# Fitting a helical minibinder to a DUF5655 protein

This site on the DUF5655 domain-containing protein from Bullifex porci poses a mixed chemical problem. Its strands expose nonpolar and small polar side chains, with lysines, arginines and glutamines nearby. A binder must cover that surface while compensating polar groups for the water they lose.

Our candidate is a 91-residue helical minibinder. All structures and outcomes here come from computational predictions of the interface, not from measurements.

Target sequence: MNNEQAFFQYREWAEDIYNDLKKKLISSFPVVNIRVQKTQITFSNTRVFGCVSFLKVVKKSETRSPYIVLTLGLPYALSSLRVKAMTEPYPGRWTVHIPIFDSKEIAKELLSWIKEAYLFAESK

Starting binder: MAEELEDALEQIYYQLYYIAMLGEEGAIATPARKMDEIAKKYGAASEKIQEVKRKFEELKKSGDEEKRMEAIDELQDILQDEEFWEKLASQ

Structure prediction before any mutation:
Amino acid sequence: MNNEQAFFQYREWAEDIYNDLKKKLISSFPVVNIRVQKTQITFSNTRVFGCVSFLKVVKKSETRSPYIVLTLGLPYALSSLRVKAMTEPYPGRWTVHIPIFDSKEIAKELLSWIKEAYLFAESK
Amino acid sequence: MAEELEDALEQIYYQLYYIAMLGEEGAIATPARKMDEIAKKYGAASEKIQEVKRKFEELKKSGDEEKRMEAIDELQDILQDEEFWEKLASQ
Repeated sequence: MNNEQAFFQYREWAEDIYNDLKKKLISSFPVVNIRVQKTQITFSNTRVFGCVSFLKVVKKSETRSPYIVLTLGLPYALSSLRVKAMTEPYPGRWTVHIPIFDSKEIAKELLSWIKEAYLFAESK
Repeated sequence: MAEELEDALEQIYYQLYYIAMLGEEGAIATPARKMDEIAKKYGAASEKIQEVKRKFEELKKSGDEEKRMEAIDELQDILQDEEFWEKLASQ
């Protein structure tokens, strides 16, 4: 059992969403390094540009389906209802947390945000 | 779990993502201070609290990226242990 399979153990639905995300990242960007940790899977070029986790960003009472969270590092805030948590620990350095309930949500809009995070990480 | 504790843990958790994502070691001071406040209020003697404090000290020393990412991952794992924190808050 590889590290990615272990990360999603007993969460097969999440692994399907993750696998679709991974395929789209690899096909969209020339450098995508993947590191599997206990609490997250990180994506990097020269620096980490995003990660996937089971971070709770939607209250139990407000959601009826499970989700994984994509976290992106961006040079500006996103104005979207999809962003459930967002912080700016330093000026011009934001983290945004986006729940993904279905692989269909990994579409042009999300991929454009990921592209901006990719370029931001590369430029540092 | 007490709302104040849940909010504090959530903020610490989010700040660790920033350090992990953007490599800004200077940002560790804020979440470390929040953790110290939790330890004072809820249980400085707990073995798990002491482990958290040790991991924050490791982060302050500015190890290489690999050690930093490992320490952050271990901290996030402890912060996600809802059963532990609920018991701590109920004391």

Each design is built from, and compared with, the best binder so far, called the parent sequence. Changes always refer to the binder.

## 1. D73L+D77V

Q: Binder Asp73 hydrogen-bonds to target Thr39 and the backbone of Lys38 and Thr39, while binder Asp77 forms a salt bridge with Lys38. What if both become hydrophobic?

A: This is expected to hurt badly, and no reliable binding pose emerges. Losing those polar bonds is the likely cause, though the two changes cannot be separated.

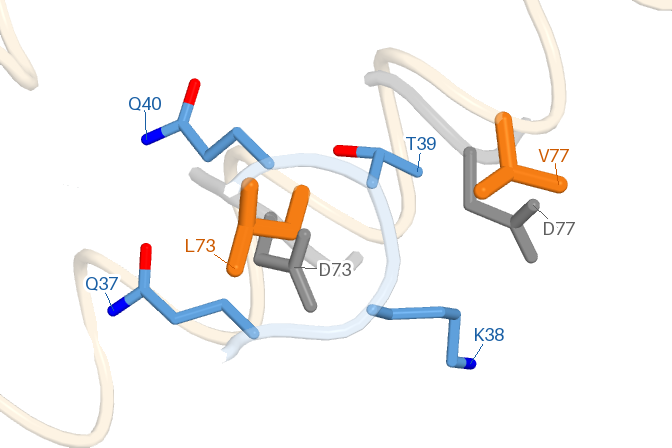
D73L+D77V near target Gln37, Lys38, Thr39 and Gln40, with old side chains gray, new ones orange and target residues blue. In every panel, a dashed line is a polar contact in that particular model; a bond that most other predictions lack is treated as absent in the text.

## 2. A27R

Q: Binder Ala27, in helix 2, makes a backbone hydrogen bond with target Tyr90. How does arginine fare here?

A: It is expected to hurt, leaving the binder's placement uncertain. A long, positive side chain may sit poorly near target Arg93.

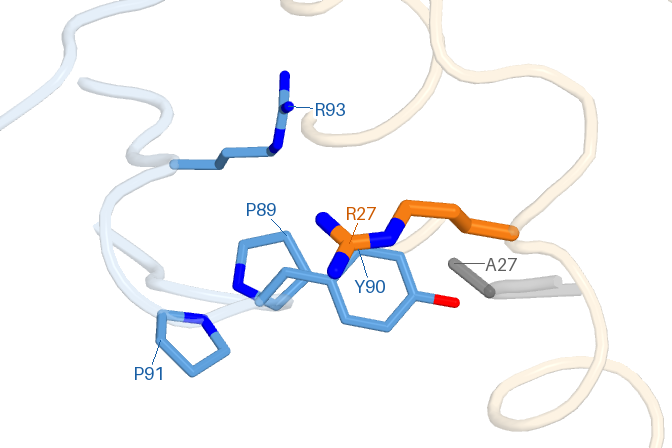
A27R laid onto the parent's pose, near target Pro89, Tyr90 and Arg93.

## 3. M69Q

Q: In helix 4, binder Met69 shares a backbone hydrogen bond with target Gln37. What does the more polar glutamine do?

A: The change is expected to hurt, and the complex cannot be modelled confidently. Glutamine could keep a backbone bond, so that contact does not explain the result.

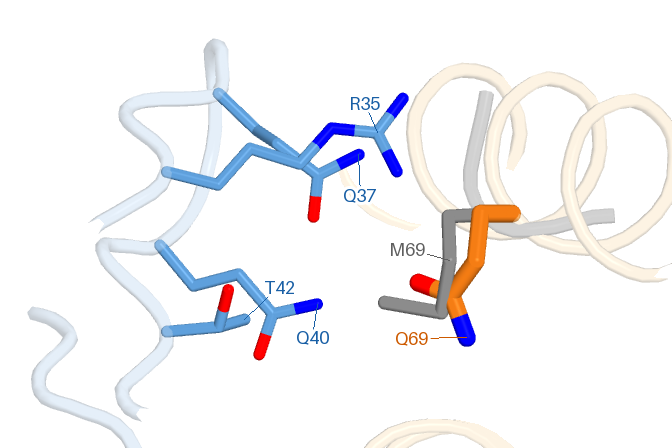
M69Q laid onto the parent's pose, near target Arg35, Gln37 and Thr42.

## 4. Y17T

Q: Binder Tyr17, in helix 1, rests against target Cys51, Leu55 and His97 and hydrogen-bonds to Ser53. What if it shrinks to threonine?

A: This is expected to make little difference, and the parent sequence stays. Threonine only grazes target Cys51, Thr71 and His97, so the contacts do not explain why losing the ring is tolerated.

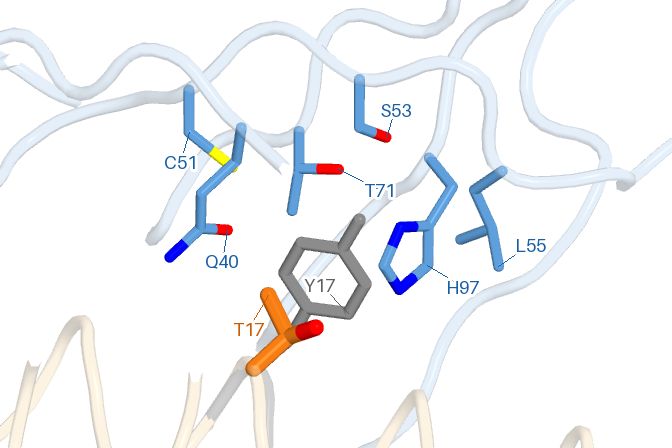
Y17T beside target Cys51, Ser53, Leu55, Thr71 and His97.

## 5. E66P

Q: Binder Glu66, in helix 4, forms a salt bridge with target Arg35. What happens with proline?

A: Proline is expected to hurt, and gives no dependable pose. It removes the negative charge and may also disturb the helix.

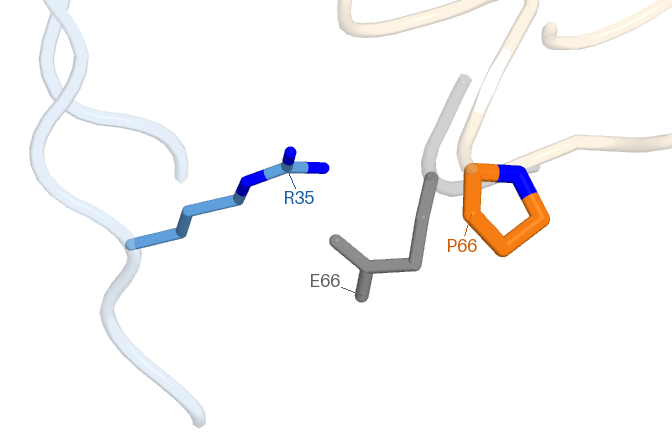
E66P laid onto the parent's pose, beside target Arg35.

## 6. E65S

Q: Neighboring binder residue Glu65 has no consistent target contact. Does swapping it for serine matter?

A: Yes, it is expected to hurt, and the docking becomes uncertain. Contacts offer no explanation, though serine's weaker preference for helices or the lost charge could contribute.

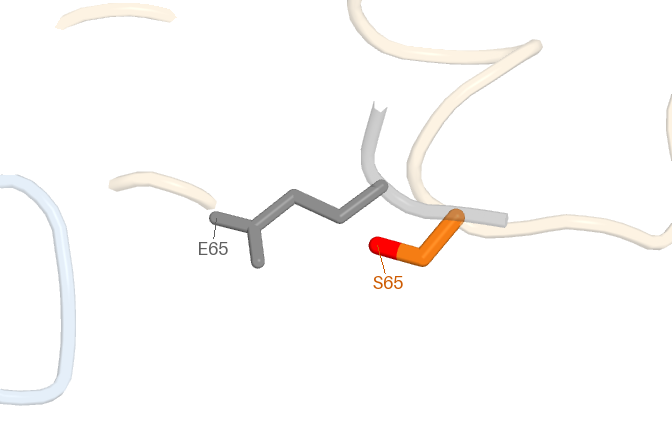
E65S laid onto the parent's pose, with no target residue close enough to draw.

## 7. D73T

Q: Binder Asp73 hydrogen-bonds to the target loop at Lys38 and Thr39. What if it becomes threonine, which is polar but uncharged?

A: The swap is expected to hurt severely, with no trustworthy pose. A hydroxyl probably cannot replace a carboxylate, which can accept hydrogen bonds from backbone and side chain together.

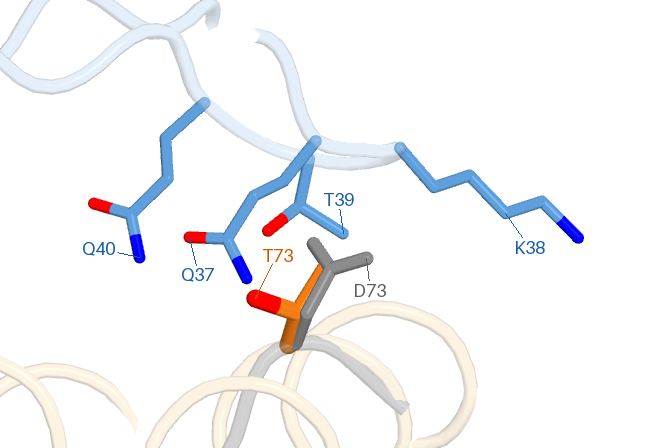
D73T laid onto the parent's pose, near target Gln37, Lys38 and Thr39.

## 8. E66Y

Q: What if tyrosine replaces binder Glu66, the charged partner of target Arg35?

A: It is expected to hurt, and the binder finds no clear position. Aromatic rings can stack against arginine, but here that apparently does not make up for the salt bridge.

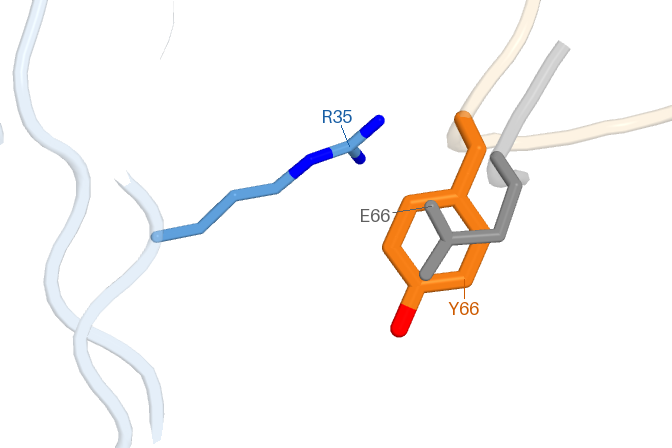
E66Y laid onto the parent's pose, beside target Arg35.

## 9. M21I+E66D

Q: Binder Met21, in helix 1, lies against target Val48, Phe49, Gly50, Cys51 and Leu72, while binder Glu66 pairs with target Arg35. What if both get shorter?

A: Together they are expected to help, and this becomes the parent sequence. Ile21 touches target Gly50 and Cys51, and Asp66 keeps the salt bridge while adding a backbone hydrogen bond with Arg35. Binder Leu22 also reaches target Phe120. Shorter side chains of similar chemistry may seat the helices better, but neither change can take sole credit.

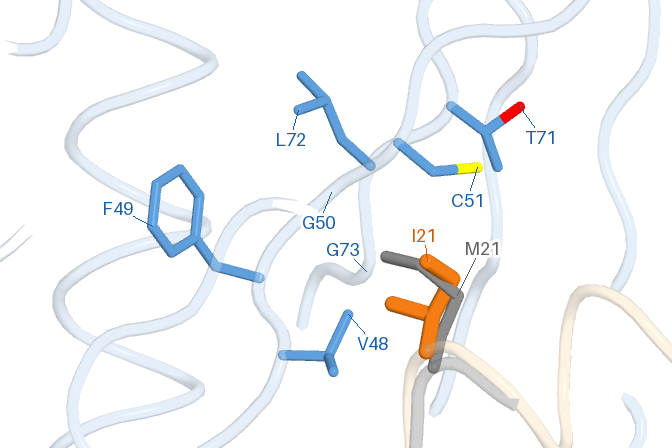
M21I among target Val48, Phe49, Gly50, Cys51 and Leu72.

## 10. E24W+D66S

Q: Binder loop residue Glu24 forms a salt bridge with target Arg93, as binder Asp66 does with target Arg35. How do tryptophan and serine compare?

A: They are expected to hurt greatly. Trp24 still leans on Arg93 and Ser66 hydrogen-bonds to Arg35, but both salt bridges vanish, suggesting that charge matters at one or both sites.

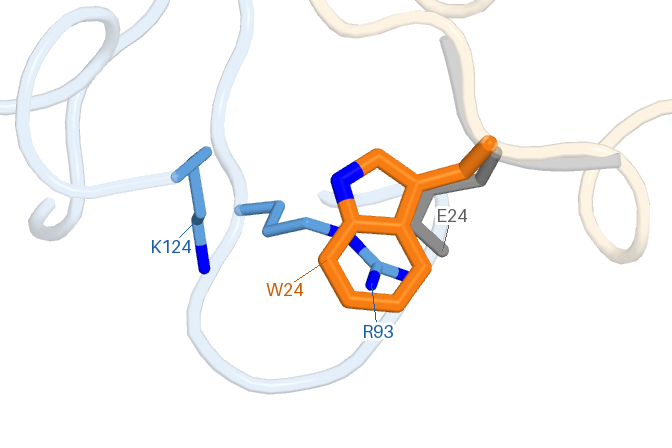
E24W near target Arg93 and Lys124.

## 11. L22P+M69I

Q: Binder Leu22 touches target Gly73, Arg93 and Phe120 and has a backbone hydrogen bond with Lys124. Binder Met69 contacts target Arg35 and Gln37. What do proline and isoleucine do?

A: This pair is expected to hurt badly, leaving no convincing complex. Proline may disrupt helix 1, and branched isoleucine may fit helix 4 poorly.

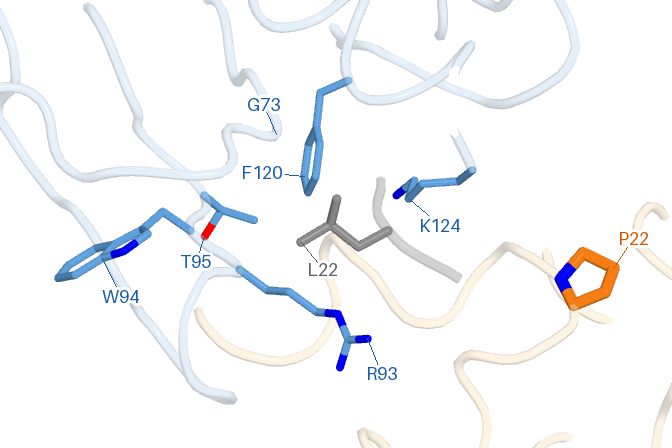
L22P laid onto the parent's pose, near target Gly73, Arg93, Phe120 and Lys124.

## 12. I72Y+E82S

Q: Binder Ile72 brushes target Gln40, and binder Glu82, in helix 5, forms a salt bridge with target Lys56. What about tyrosine and serine?

A: The combination is expected to hurt severely, and its pose is unresolved. Crowding by the ring, loss of the charge pair, or both could be responsible.

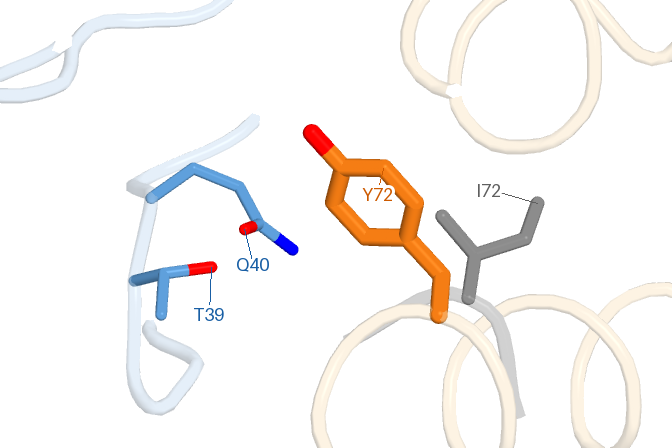
I72Y beside target Thr39 and Gln40.

## 13. A20Q

Q: Binder Ala20, in helix 1, only just reaches target Gln40 and Val48. What if it grows into glutamine?

A: This is expected to help greatly, and the change joins the parent sequence. Gln20 hydrogen-bonds to target Gln40, probably spanning a gap that alanine leaves open.

Other contacts shift too. Binder Ile21 trades target Gly50 and Cys51 for Thr71, while binder Met69 and Asp77 gain target Thr42 and Thr39, respectively. Binder Tyr17 loses its hydrogen bond to target Ser53.

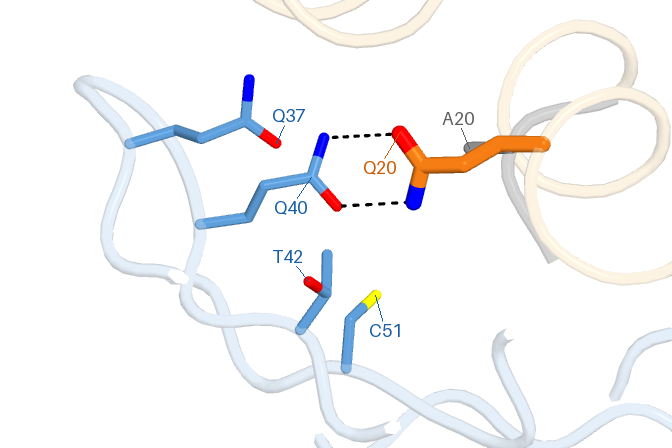
A20Q among target Gln37, Gln40, Thr42 and Cys51.

## 14. D66F+D73Q

Q: Binder Asp66 pairs with target Arg35, and binder Asp73 holds the target loop from Gln37 to Thr39. What happens with phenylalanine and glutamine?

A: These changes are expected to hurt a great deal, and the binder cannot be placed reliably. The missing carboxylates are a plausible cause, though their shares are unknown.

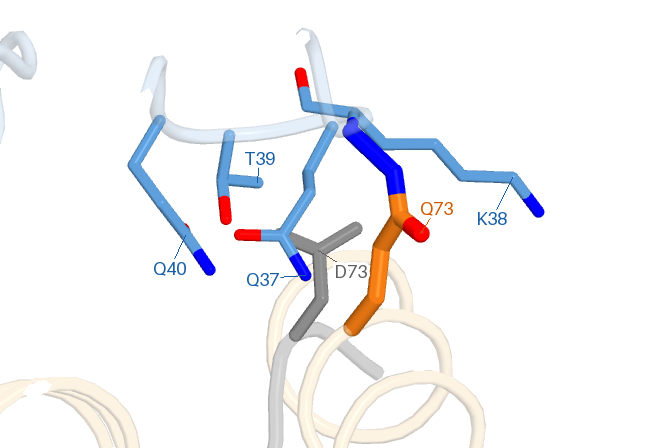
D73Q near target Gln37, Lys38, Thr39 and Gln40.

## 15. D73H

Q: Can histidine take over binder Asp73's hydrogen bonds to target Lys38 and Thr39?

A: Apparently not, as it is expected to hurt badly and yields no credible pose. Alongside the threonine result, this suggests that the loop favors a compact, negative hydrogen-bond acceptor.

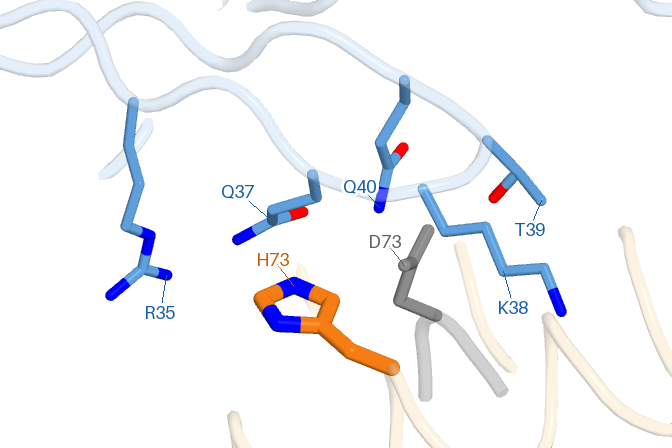
D73H near target Arg35, Gln37, Lys38 and Thr39.

## 16. Y17H

Q: Binder Tyr17 now rests on target Cys51, Leu55 and His97. How does histidine's smaller ring fare?

A: It is expected to hurt greatly. His17 keeps only target His97. Elsewhere, among other shifts, binder Leu22 trades target Phe120 for Pro89, and binder Tyr18 loses target Arg93. Since threonine is tolerated in an earlier parent sequence, lost bulk alone is a weak explanation; partly burying a polar ring may be costly.

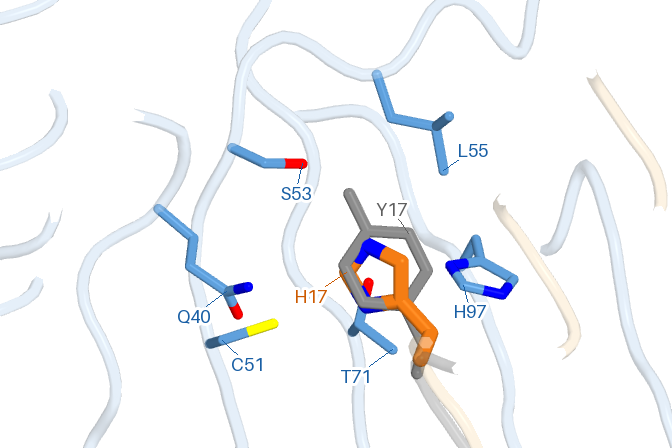
Y17H beside target Cys51, Leu55 and His97.

## 17. Q15M+Q80L

Q: Binder Gln15, in helix 1, sits against target Pro89, and binder Gln80, in helix 4, skims target Leu55. What if both turn nonpolar?

A: The pair is expected to hurt severely. Both new side chains merely graze those partners. Binder Tyr14 and Tyr17 gain target Thr87 and Thr71, but binder Glu24 loses its packing against target Arg93. The added hydrophobic surface may stay too exposed to be useful.

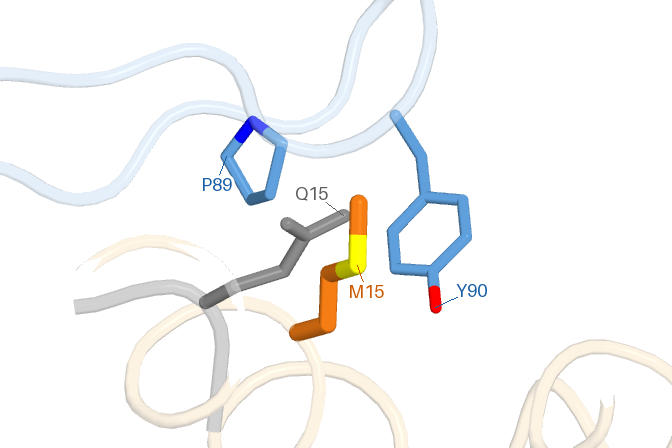
Q15M near target Pro89 and Tyr90.

## 18. D77E

Q: Binder Asp77 touches target Thr39 and forms a salt bridge with Lys38. What does an extra methylene do?

A: Even this is expected to hurt badly. Glu77 keeps the salt bridge but loses Thr39, and binder Glu24 no longer packs against target Arg93. Hydrogen bonds gained with target Ser53 and Gln40 apparently do not compensate. Length seems to matter here, even with charge preserved.

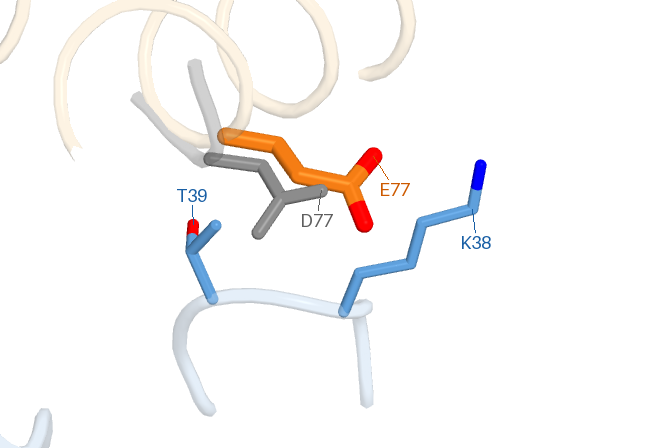
D77E beside target Lys38 and Thr39.

## 19. Q20M

Q: Binder Gln20 hydrogen-bonds to target Gln40. What happens with methionine, similar in length but nonpolar?

A: Methionine is expected to help, and is kept. It nestles against target Gln40, Thr42 and Cys51, suggesting that filling this space matters more than the hydrogen bond. Binder Glu82 gains a salt bridge with target Lys60, while binder Tyr18 loses target Tyr90 and binder Asp66 loses its backbone bond with target Arg35.

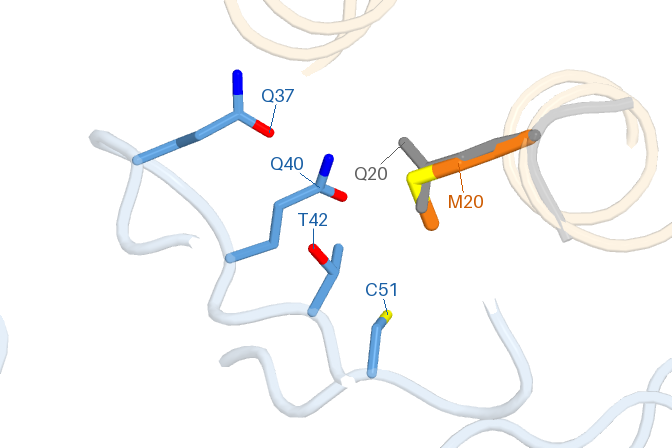
Q20M among target Gln37, Gln40, Thr42 and Cys51.

## What this target wants

The best binder is design 19, which carries A20M+M21I+E66D relative to the start. Its interface is confidently modelled and predicted to be far better than the original.

Final binder: MAEELEDALEQIYYQLYYIMILGEEGAIATPARKMDEIAKKYGAASEKIQEVKRKFEELKKSGDEDKRMEAIDELQDILQDEEFWEKLASQ

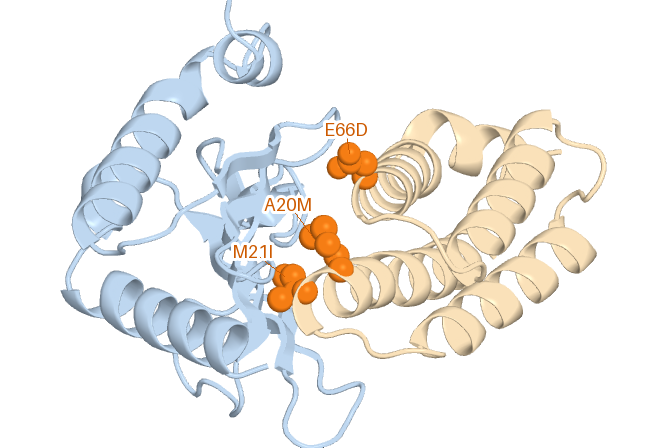
The final complex, with the target pale blue, the binder pale orange and side chains that differ from the start as orange spheres.

The predictions favor a largely aromatic and nonpolar face on binder helix 1. Tyr13, Tyr14, Tyr17 and Tyr18 cover the region around target Leu55, Pro89 and His97, with binder Ile21 and Leu22 extending the patch. Of those tyrosines only Tyr17 is varied, tolerating threonine in one background but not histidine in another. The clearest gain comes at position 20, where a long, flexible side chain, preferably methionine, reaches target Gln40, Thr42 and Cys51.

Around that face, the predictions favor well-placed acids. Binder positions 73 and 77 both prefer aspartate against the target's Lys38 and Thr39. Binder position 66 suits an acid facing target Arg35. Binder Glu24 pairs with target Arg93, and binder Glu82 with target Lys56 and Lys60, although these glutamates are only tested alongside other changes.

The predictions argue against neutralizing these acids, lengthening Asp77, putting proline in the contacting helices, or adding hydrophobic groups that scarcely reach the target. They also favor keeping binder Ala27, Glu65 and Met69 over the replacements tried.